Engineer: The target is ribosomal RNA small subunit methyltransferase G from Pseudomonadota, with this sequence: MSNTENTLFEQGLQQGLQDLGLQLSSSQIAQLCQYAGLISKWNKVYNLTALRAQESILSHHLLDCLAVIAPLRNWAKEQGIQAPTILDVGSGAGLPGLVIAICQPDWQIHTIDTVGKKTAFMQQAAAQLQLKNTAVHHARVEELAKSIAQRFDLITSRAFSSLSDFLSLTTALLAPAGIWMAMKGKAPTPAEVAELEDLASGFHVKQVQALAVPQVQAERCLVWIEAKAP

The starting nanobody, numbered sequentially along its chain, is: QVQLVETGGGLVQAGGSLRLSCAASGNISDDDIMGWFRQAPGKQRELVAAIYYDGVAEYADSVKGRFTISRDNTKGSVYLQMNSLKPEDTAVYYCAAAKDLFFPDDYDYWGRGTQVTVSS

Folding the sequences together gives this model.
């Protein structure tokens, strides 16, 4: 990115953080800018438009993910968990996983994707950003459940086609008293909620939380789901 | 399962216009990014235009100002209005949908393609 693009990007980021009421250190802000630069570099290799892609990276990806940080902090505080372990499924470029890792350096963030190029990017990004709190998995989520003992306090995804499939495929990875936080555009309909709550595995939609994402003119929400208690 | 079907291709003289349509069957997520790619014979597939759920659009430099992408989220459809067509716009045009635009293989669903031929 040029010096002018870096300055405009950082100014937009600072404004978005202010709008979210999110305070980050200067080093965390630098990490976010560097991360966006890495994403932009990979976009340029794959011949995407640079100027529009940067604006979309800021608003539709970075600020979209930053909008979950305050909700996550509130959840951890309410649960009394100082350093939760989180899994981001279908993480792609690392969204939201690597953003959470930057903002919460004492938390443990796992990301998983089936596509080798995406996990290679995430590993390179984590190394360049000097993140000490990440683990990147190149695997199917159902295979991960069989190969590791770790269970997660929270499982999230931004990239799922079916909420019911996301929940069903990840149930074995959820820690006792763990929770799902699904990132969605429009809130699920009452019929979709009823269908989820009718599944034999016993899911409960605890909350549908509306989000205001700075610089995005679309509906965004978080769907908080828990397993029903026996 | 999502299936994408393109329509609206054909033969047109240089300077003319075409409107491509892409209909999705199945559940396209509200968050999906939709777009158009094209591939000329012997060339690599290239992005033409992409559109986010909220209507924010991105265009390849070669088509900016001539092509307009739009979407109808109620129908899960995306459209490409192609004006001032040039012979170099001749290609098979593909509709695609994805969760993320950062990688060439991020598009999870592809249509079969529709031929656009621009004669001089």
């Amino acid at each position: 990115m040029s010096n002018t693009e870096n300055t405009l990007f950082e100014q937009g980021l600072q404004q978005g953080l202010q709008d979210l009421g999110l305070q980050l250190s200067s080093s965390q802000i630098a990490q976010l800018c560097q991360y966006a630069g890495l994403i932009s570099k990979w976009n340029k290799v794959y011949n995407l438009t640079a100027l529009r892609a940067q604006e979309s990276i800021l608003s539709h990806h970075l600020l979209d993910c930053l909008a979950v940080i305050a909700p996550l902090r509130n959840w951890a505080k309410e649960q009394g968990i100082q350093a939760p372990t989180i899994l981001d499924v279908g993480s792609g470029a690392g969204l939201p996983g690597l953003v959470i890792a930057i903002c919460q350096p004492d938390w443990q963030i796992h990301t998983i994707d089936t596509v080798g190029k995406k996990t290679a990017f995430m590993q390179q990004a984590a190394a360049q950003l000097q993140l000490k709190n990440t683990a990147v998995h190149h695997a199917r989520v159902e295979e991960l459940a069989k190969s590791i003992a770790q269970r997660f306090d929270l499982i999230t995804s931004r990239a799922f086609s079916s909420l019911s499939d996301f929940l069903s495929l990840t149930t074995a990875l959820l820690a006792p008293a763990g929770i799902w936080m699904a990132m969605k555009g429009k809130a699920p309909t009452p019929a979709e909620v009823a269908e989820l709550e009718d599944l034999a595995s016993g899911f409960h939609v605890k909350q549908v939380q509306a989000l205001a994402v700075p610089q995005v003119q679309a509906e965004r929400c978080l769907v908080w789901i828990e397993a029903k208690a026996p | 399962q999502v299936q994408l079907v393109e329509t609206g291709g054909g033969l047109v003289q240089a300077g003319g216009s075409l409107r491509l349509s892409c209909a999705a069957s199945g559940n396209i997520s509200d968050d999906d990014i939709m777009g158009w790619f094209r591939q000329a014979p012997g060339k690599q597939r290239e992005l033409v235009a992409a559109i986010y759920y909220d209507g924010v659009a991105e265009y390849a430099d070669s088509v900016k100002g001539r092509f307009t992408i739009s979407r109808d989220n109620t129908k899960g459809s995306v459209y490409l209005q192609m004006n001032s067509l040039k012979p170099e716009d001749t290609a098979v045009y593909y509709c695609a949908a994805a969760k993320d635009l950062f990688f060439p293989d991020d598009y999870d669903y592809w249509g079969r393609g529709t031929q656009v031929t621009v004669s001089s």

Analyst: All structures and outcomes here come from a prediction model, and real binding may differ.

Engineer: What does Phe102→Gly do in the binder's CDR3?

Analyst: The predicted effect is neutral, so the parent sequence stays. Phe102 lies against the target's Ile39, Asn43, Ile57, His61 and Leu95, whereas glycine only grazes that area. New contacts elsewhere may compensate, including a salt bridge from binder Asp106 to target Lys117.

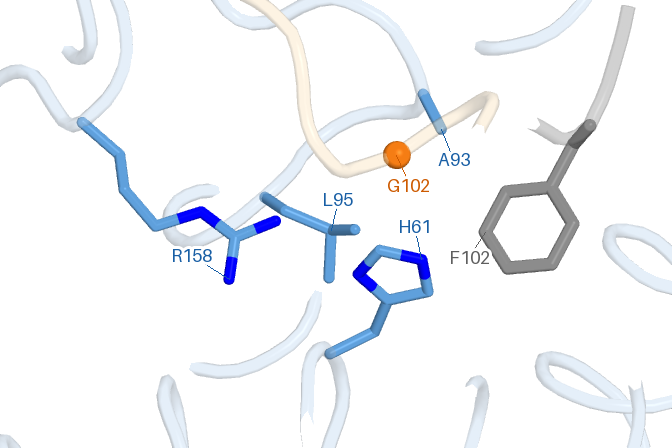
Phe102→Gly near target His61, Ala93, Leu95 and Arg158, with the old binder overlaid on the new pose, the old side chain gray, the new residue orange and the target blue. Throughout, dashed lines are the polar contacts of just the one model drawn; only those that persist from model to model count as bonds in the text.

Engineer: And Pro104→Tyr, in the same loop?

Analyst: It is level with the parent sequence by the score and is not kept. Proline brushes the target's Tyr46, while tyrosine rests on its Leu48. Binder Phe102, however, loses contact with target Ile57 and His61, so gains and losses may cancel.

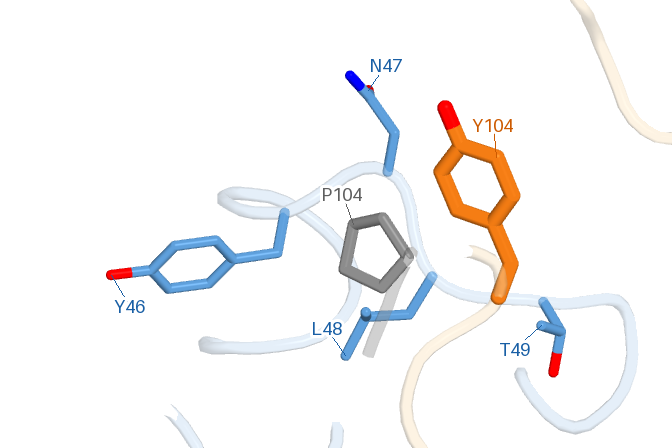
Pro104→Tyr beside target Tyr46, Asn47, Leu48 and Thr49.

Engineer: What about Asp100→Ser, also in CDR3?

Analyst: Predicted binding is essentially unchanged, and aspartate stays. In this parent sequence it only skims the target's His61 and Ala93, and serine makes no lasting contact, so there seems to be little to lose.

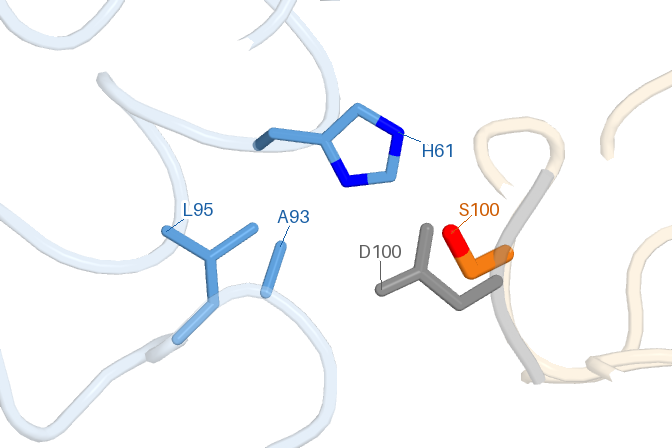
Asp100→Ser with target His61, Ala93 and Leu95.

Engineer: How does the neighboring Leu101→Phe fare?

Analyst: The predicted effect is positive, and this variant becomes the parent sequence. Leucine lightly touches the target's Asn43, and phenylalanine touches its Arg52 just as lightly. Such faint contacts don't explain the gain.

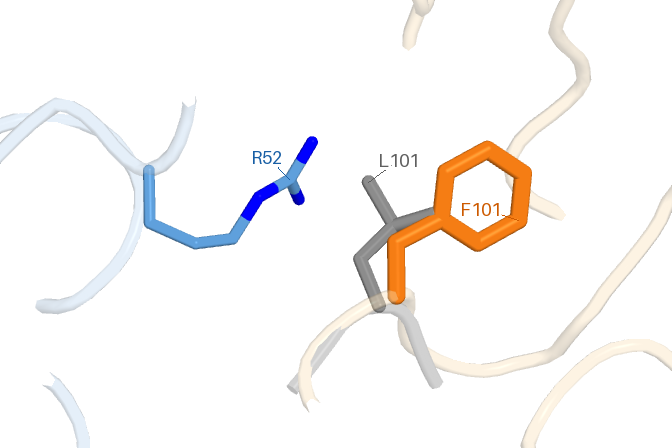
Leu101→Phe near target Arg52.

Engineer: What happens with Glu58→Leu in CDR2?

Analyst: It is predicted to improve binding and is carried forward. Glutamate lies against the target's Arg52 and hydrogen-bonds to Ser56 and the backbone of Ala53. Leucine gives up those bonds but nestles against Leu48, Arg52 and Ser56, while binder Tyr52 gains a hydrogen bond to Ser56. A nonpolar side chain plausibly suits this patch because it covers the target's Leu48 without burying a charge.

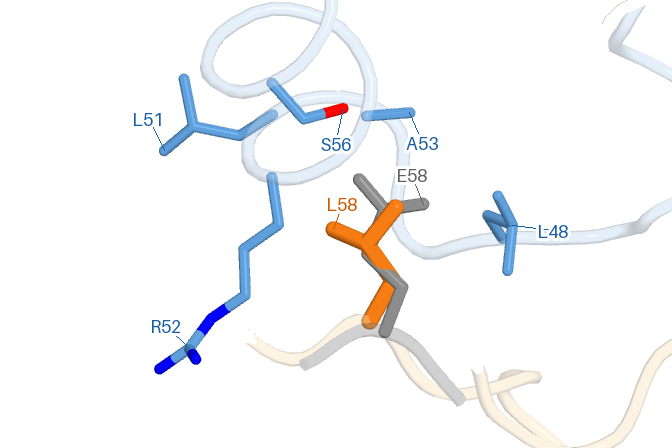
Glu58→Leu among target Leu48, Leu51, Arg52, Ala53 and Ser56.

Engineer: And Asp106→Leu, back in CDR3?

Analyst: The score is about the same, so Asp106 remains. Aspartate forms a salt bridge with the target's Lys118. Leucine still touches that lysine and adds target Val115, apparently an even trade of charge pairing for nonpolar contact.

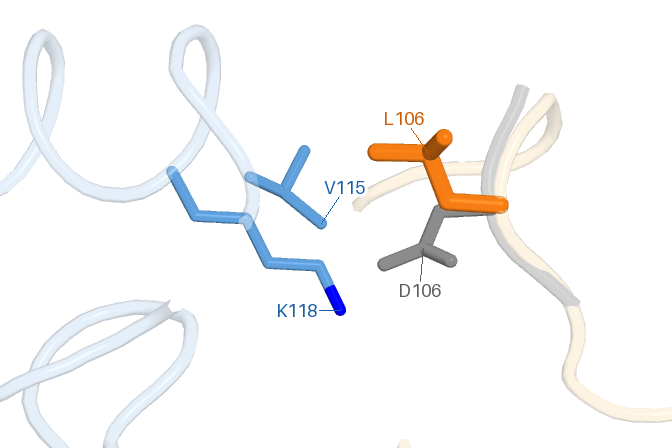
Asp106→Leu beside target Val115 and Lys118.

Engineer: What does Ala98→Leu do, near the start of CDR3?

Analyst: This variant is superior by the score and becomes the parent sequence. Neither side chain has a steady contact with the target, but the loop's contacts shift. Binder Asp100 and Asp105 both gain salt bridges to target Lys118, while Asp106 stops resting on it. In CDR1, Asp31 gains a hydrogen bond to the backbone of target Gly185. The larger side chain may act indirectly, by repositioning CDR3.

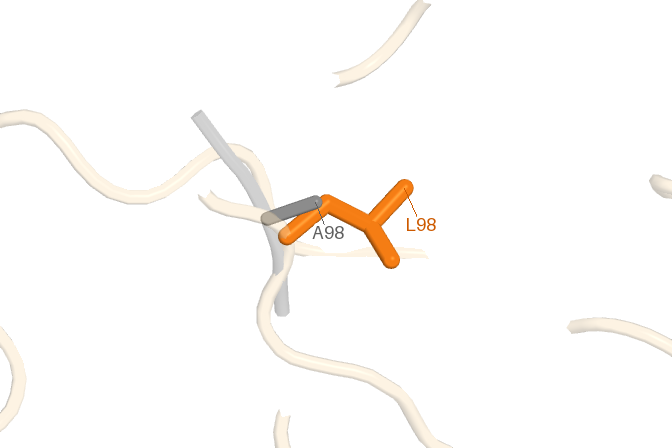
Ala98→Leu, with no target residue close enough to be drawn.

Engineer: What about Asp105→Leu in that loop?

Analyst: The predicted effect is negative, so aspartate is retained. Its salt bridge to the target's Lys118 disappears, and unlike leucine at 106, this one finds no steady contact in exchange. That probably accounts for the drop, despite a new hydrogen bond from framework Asp61 to target Thr49.

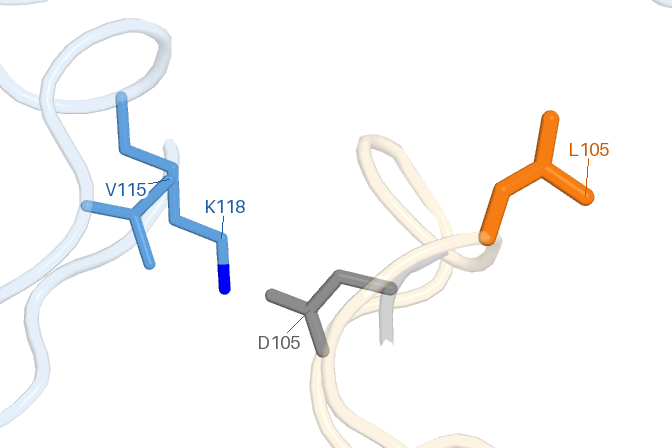
Asp105→Leu near target Val115 and Lys118.

Engineer: How does Phe103→Pro compare, also in CDR3?

Analyst: It is inferior by the score and is dropped. Phenylalanine fits among the target's Trp42, Ala93, Lys117, Lys118 and Phe121, and proline reaches only Trp42. Binder Tyr52 and Phe102 also lose packing against target His61. A large ring likely suits this pocket of aromatic rings and long lysine side chains, though proline could also be distorting the loop.

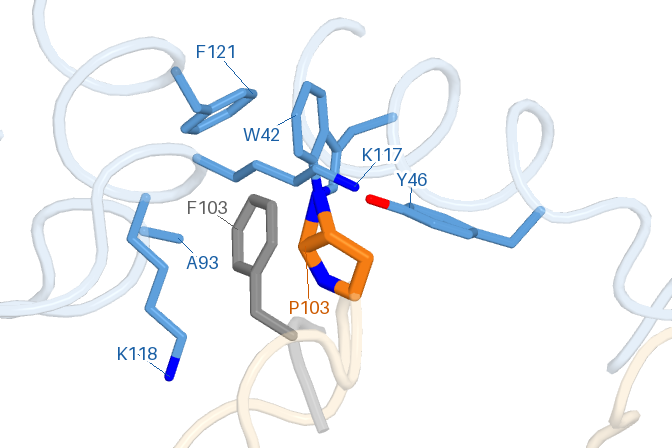
Phe103→Pro with target Trp42, Tyr46, Ala93, Lys117, Lys118 and Phe121.

Engineer: What if CDR2 regains its original residue, with Leu58→Glu?

Analyst: That is predicted to impair binding, and leucine stays. Glutamate hydrogen-bonds to the target's Ser56 and touches Ala53, but leucine's contacts with Leu48 and Arg52 are gone. Both directions of this substitution suggest that nonpolar packing is worth more here than a hydrogen bond.

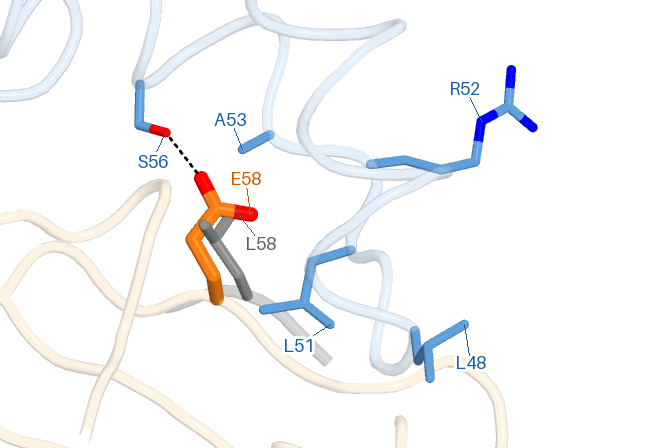
Leu58→Glu among target Leu48, Leu51, Arg52, Ala53 and Ser56.

Engineer: And Asp30→Ser in CDR1?

Analyst: The predicted effect is negligible, leaving the parent sequence in place. Serine loses aspartate's packing against the target's Gly185 and Lys186 but keeps the hydrogen bond to the Lys186 backbone. A small polar residue may be enough.

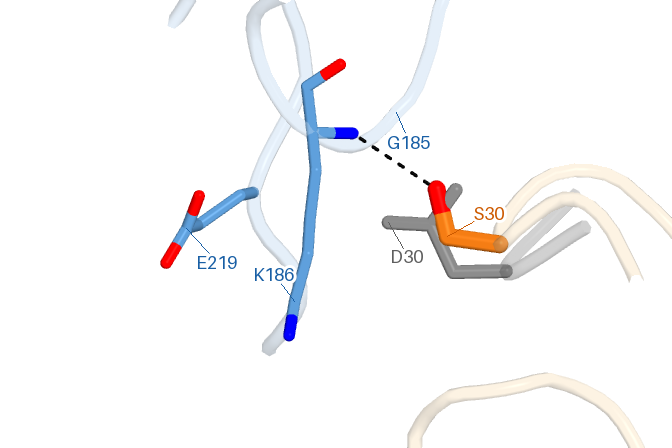
Asp30→Ser beside target Gly185, Lys186 and Glu219.

Engineer: What comes of Tyr52→Asn in CDR2?

Analyst: It is predicted to impair binding severely and is not adopted. Tyrosine hydrogen-bonds to the target's Ser56 and His61 and lies against both, as well as His60. With asparagine, the model cannot place the binder reliably, so there are no new contacts to interpret. The shorter side chain presumably cannot span the same residues.

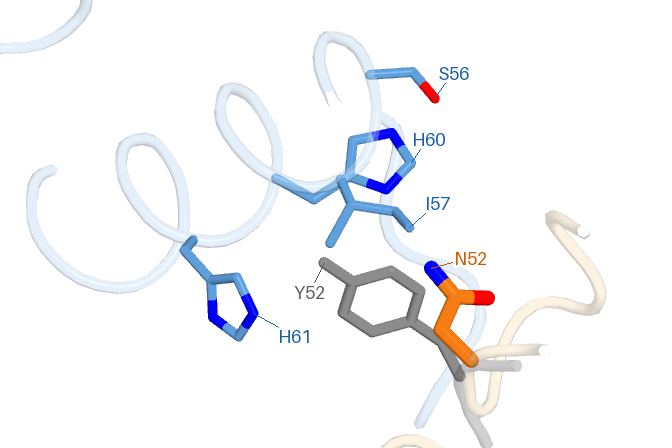
Tyr52→Asn with target Ser56, Ile57, His60 and His61.

Engineer: And Tyr52→Phe at the same position?

Analyst: This variant is far inferior by the score, so tyrosine stays. The ring still rests on the target's Ser56 and His60, but both hydrogen bonds and the His61 contact vanish. Binder Asp30 and Tyr53 also rearrange their contacts around target Lys186. Taken with the asparagine result, this suggests that the site needs a polar group held at the reach of tyrosine's hydroxyl.

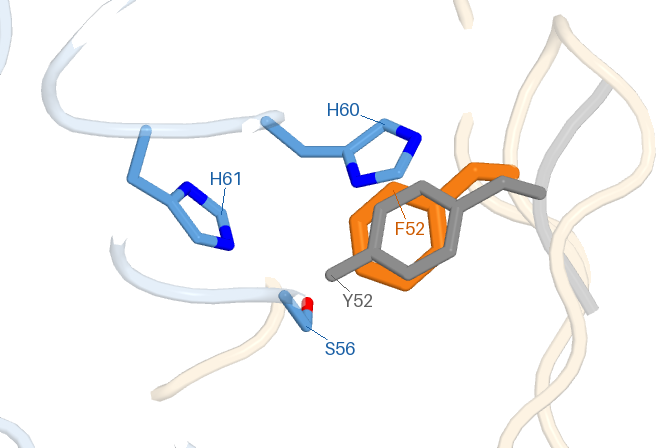
Tyr52→Phe beside target Ser56, His60 and His61.

Engineer: What does Asp100→Gly do in CDR3?

Analyst: The predicted effect is strongly negative, and Asp100 is kept. It now forms a salt bridge with the target's Lys118, while glycine makes no stable contact. Serine was tolerated here before Ala98→Leu, when that bridge was absent, so the aspartate may have become important since. Glycine could also loosen the loop, and these variants don't separate the two explanations.

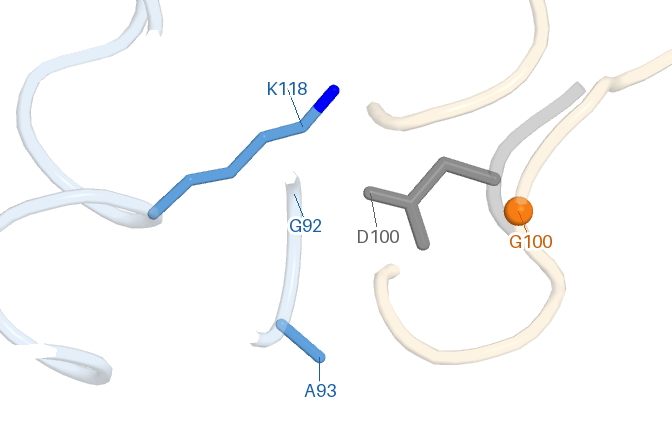
Asp100→Gly near target Gly92, Ala93 and Lys118.

Engineer: Which design is best overall?

Analyst: The one with Glu58→Leu + Ala98→Leu + Leu101→Phe. It is far superior to the start by the score, though its predicted interface is only moderately confident. Its sequence is: QVQLVETGGGLVQAGGSLRLSCAASGNISDDDIMGWFRQAPGKQRELVAAIYYDGVALYADSVKGRFTISRDNTKGSVYLQMNSLKPEDTAVYYCAALKDFFFPDDYDYWGRGTQVTVSS

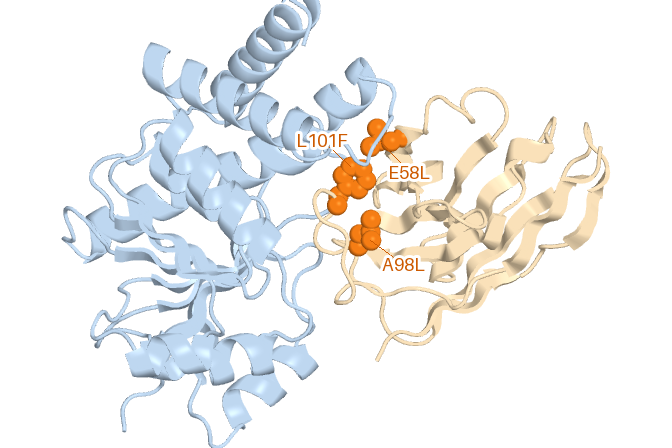
The whole final complex, with the target pale blue, the binder pale orange and the side chains that differ from the start as orange spheres.

Engineer: So what does this target want from a binder?

Analyst: The predictions favor tyrosine at binder position 52, bonding to the target's Ser56 and His61, and a large aromatic at 103 between its Trp42 and Phe121. They favor leucine at 58 against target Leu48, and aspartates at 100 and 105 paired with target Lys118. Leucine at 98 and phenylalanine at 101 also help, for less certain reasons. Binder positions 30, 102, 104 and 106 each tolerate the one substitution tried, so even extensive contact need not make a residue essential. The predictions argue against shortening Tyr52 or removing its hydroxyl, putting proline at 103, restoring glutamate at 58, or stripping the charge from 100 or 105 once they pair with the lysine.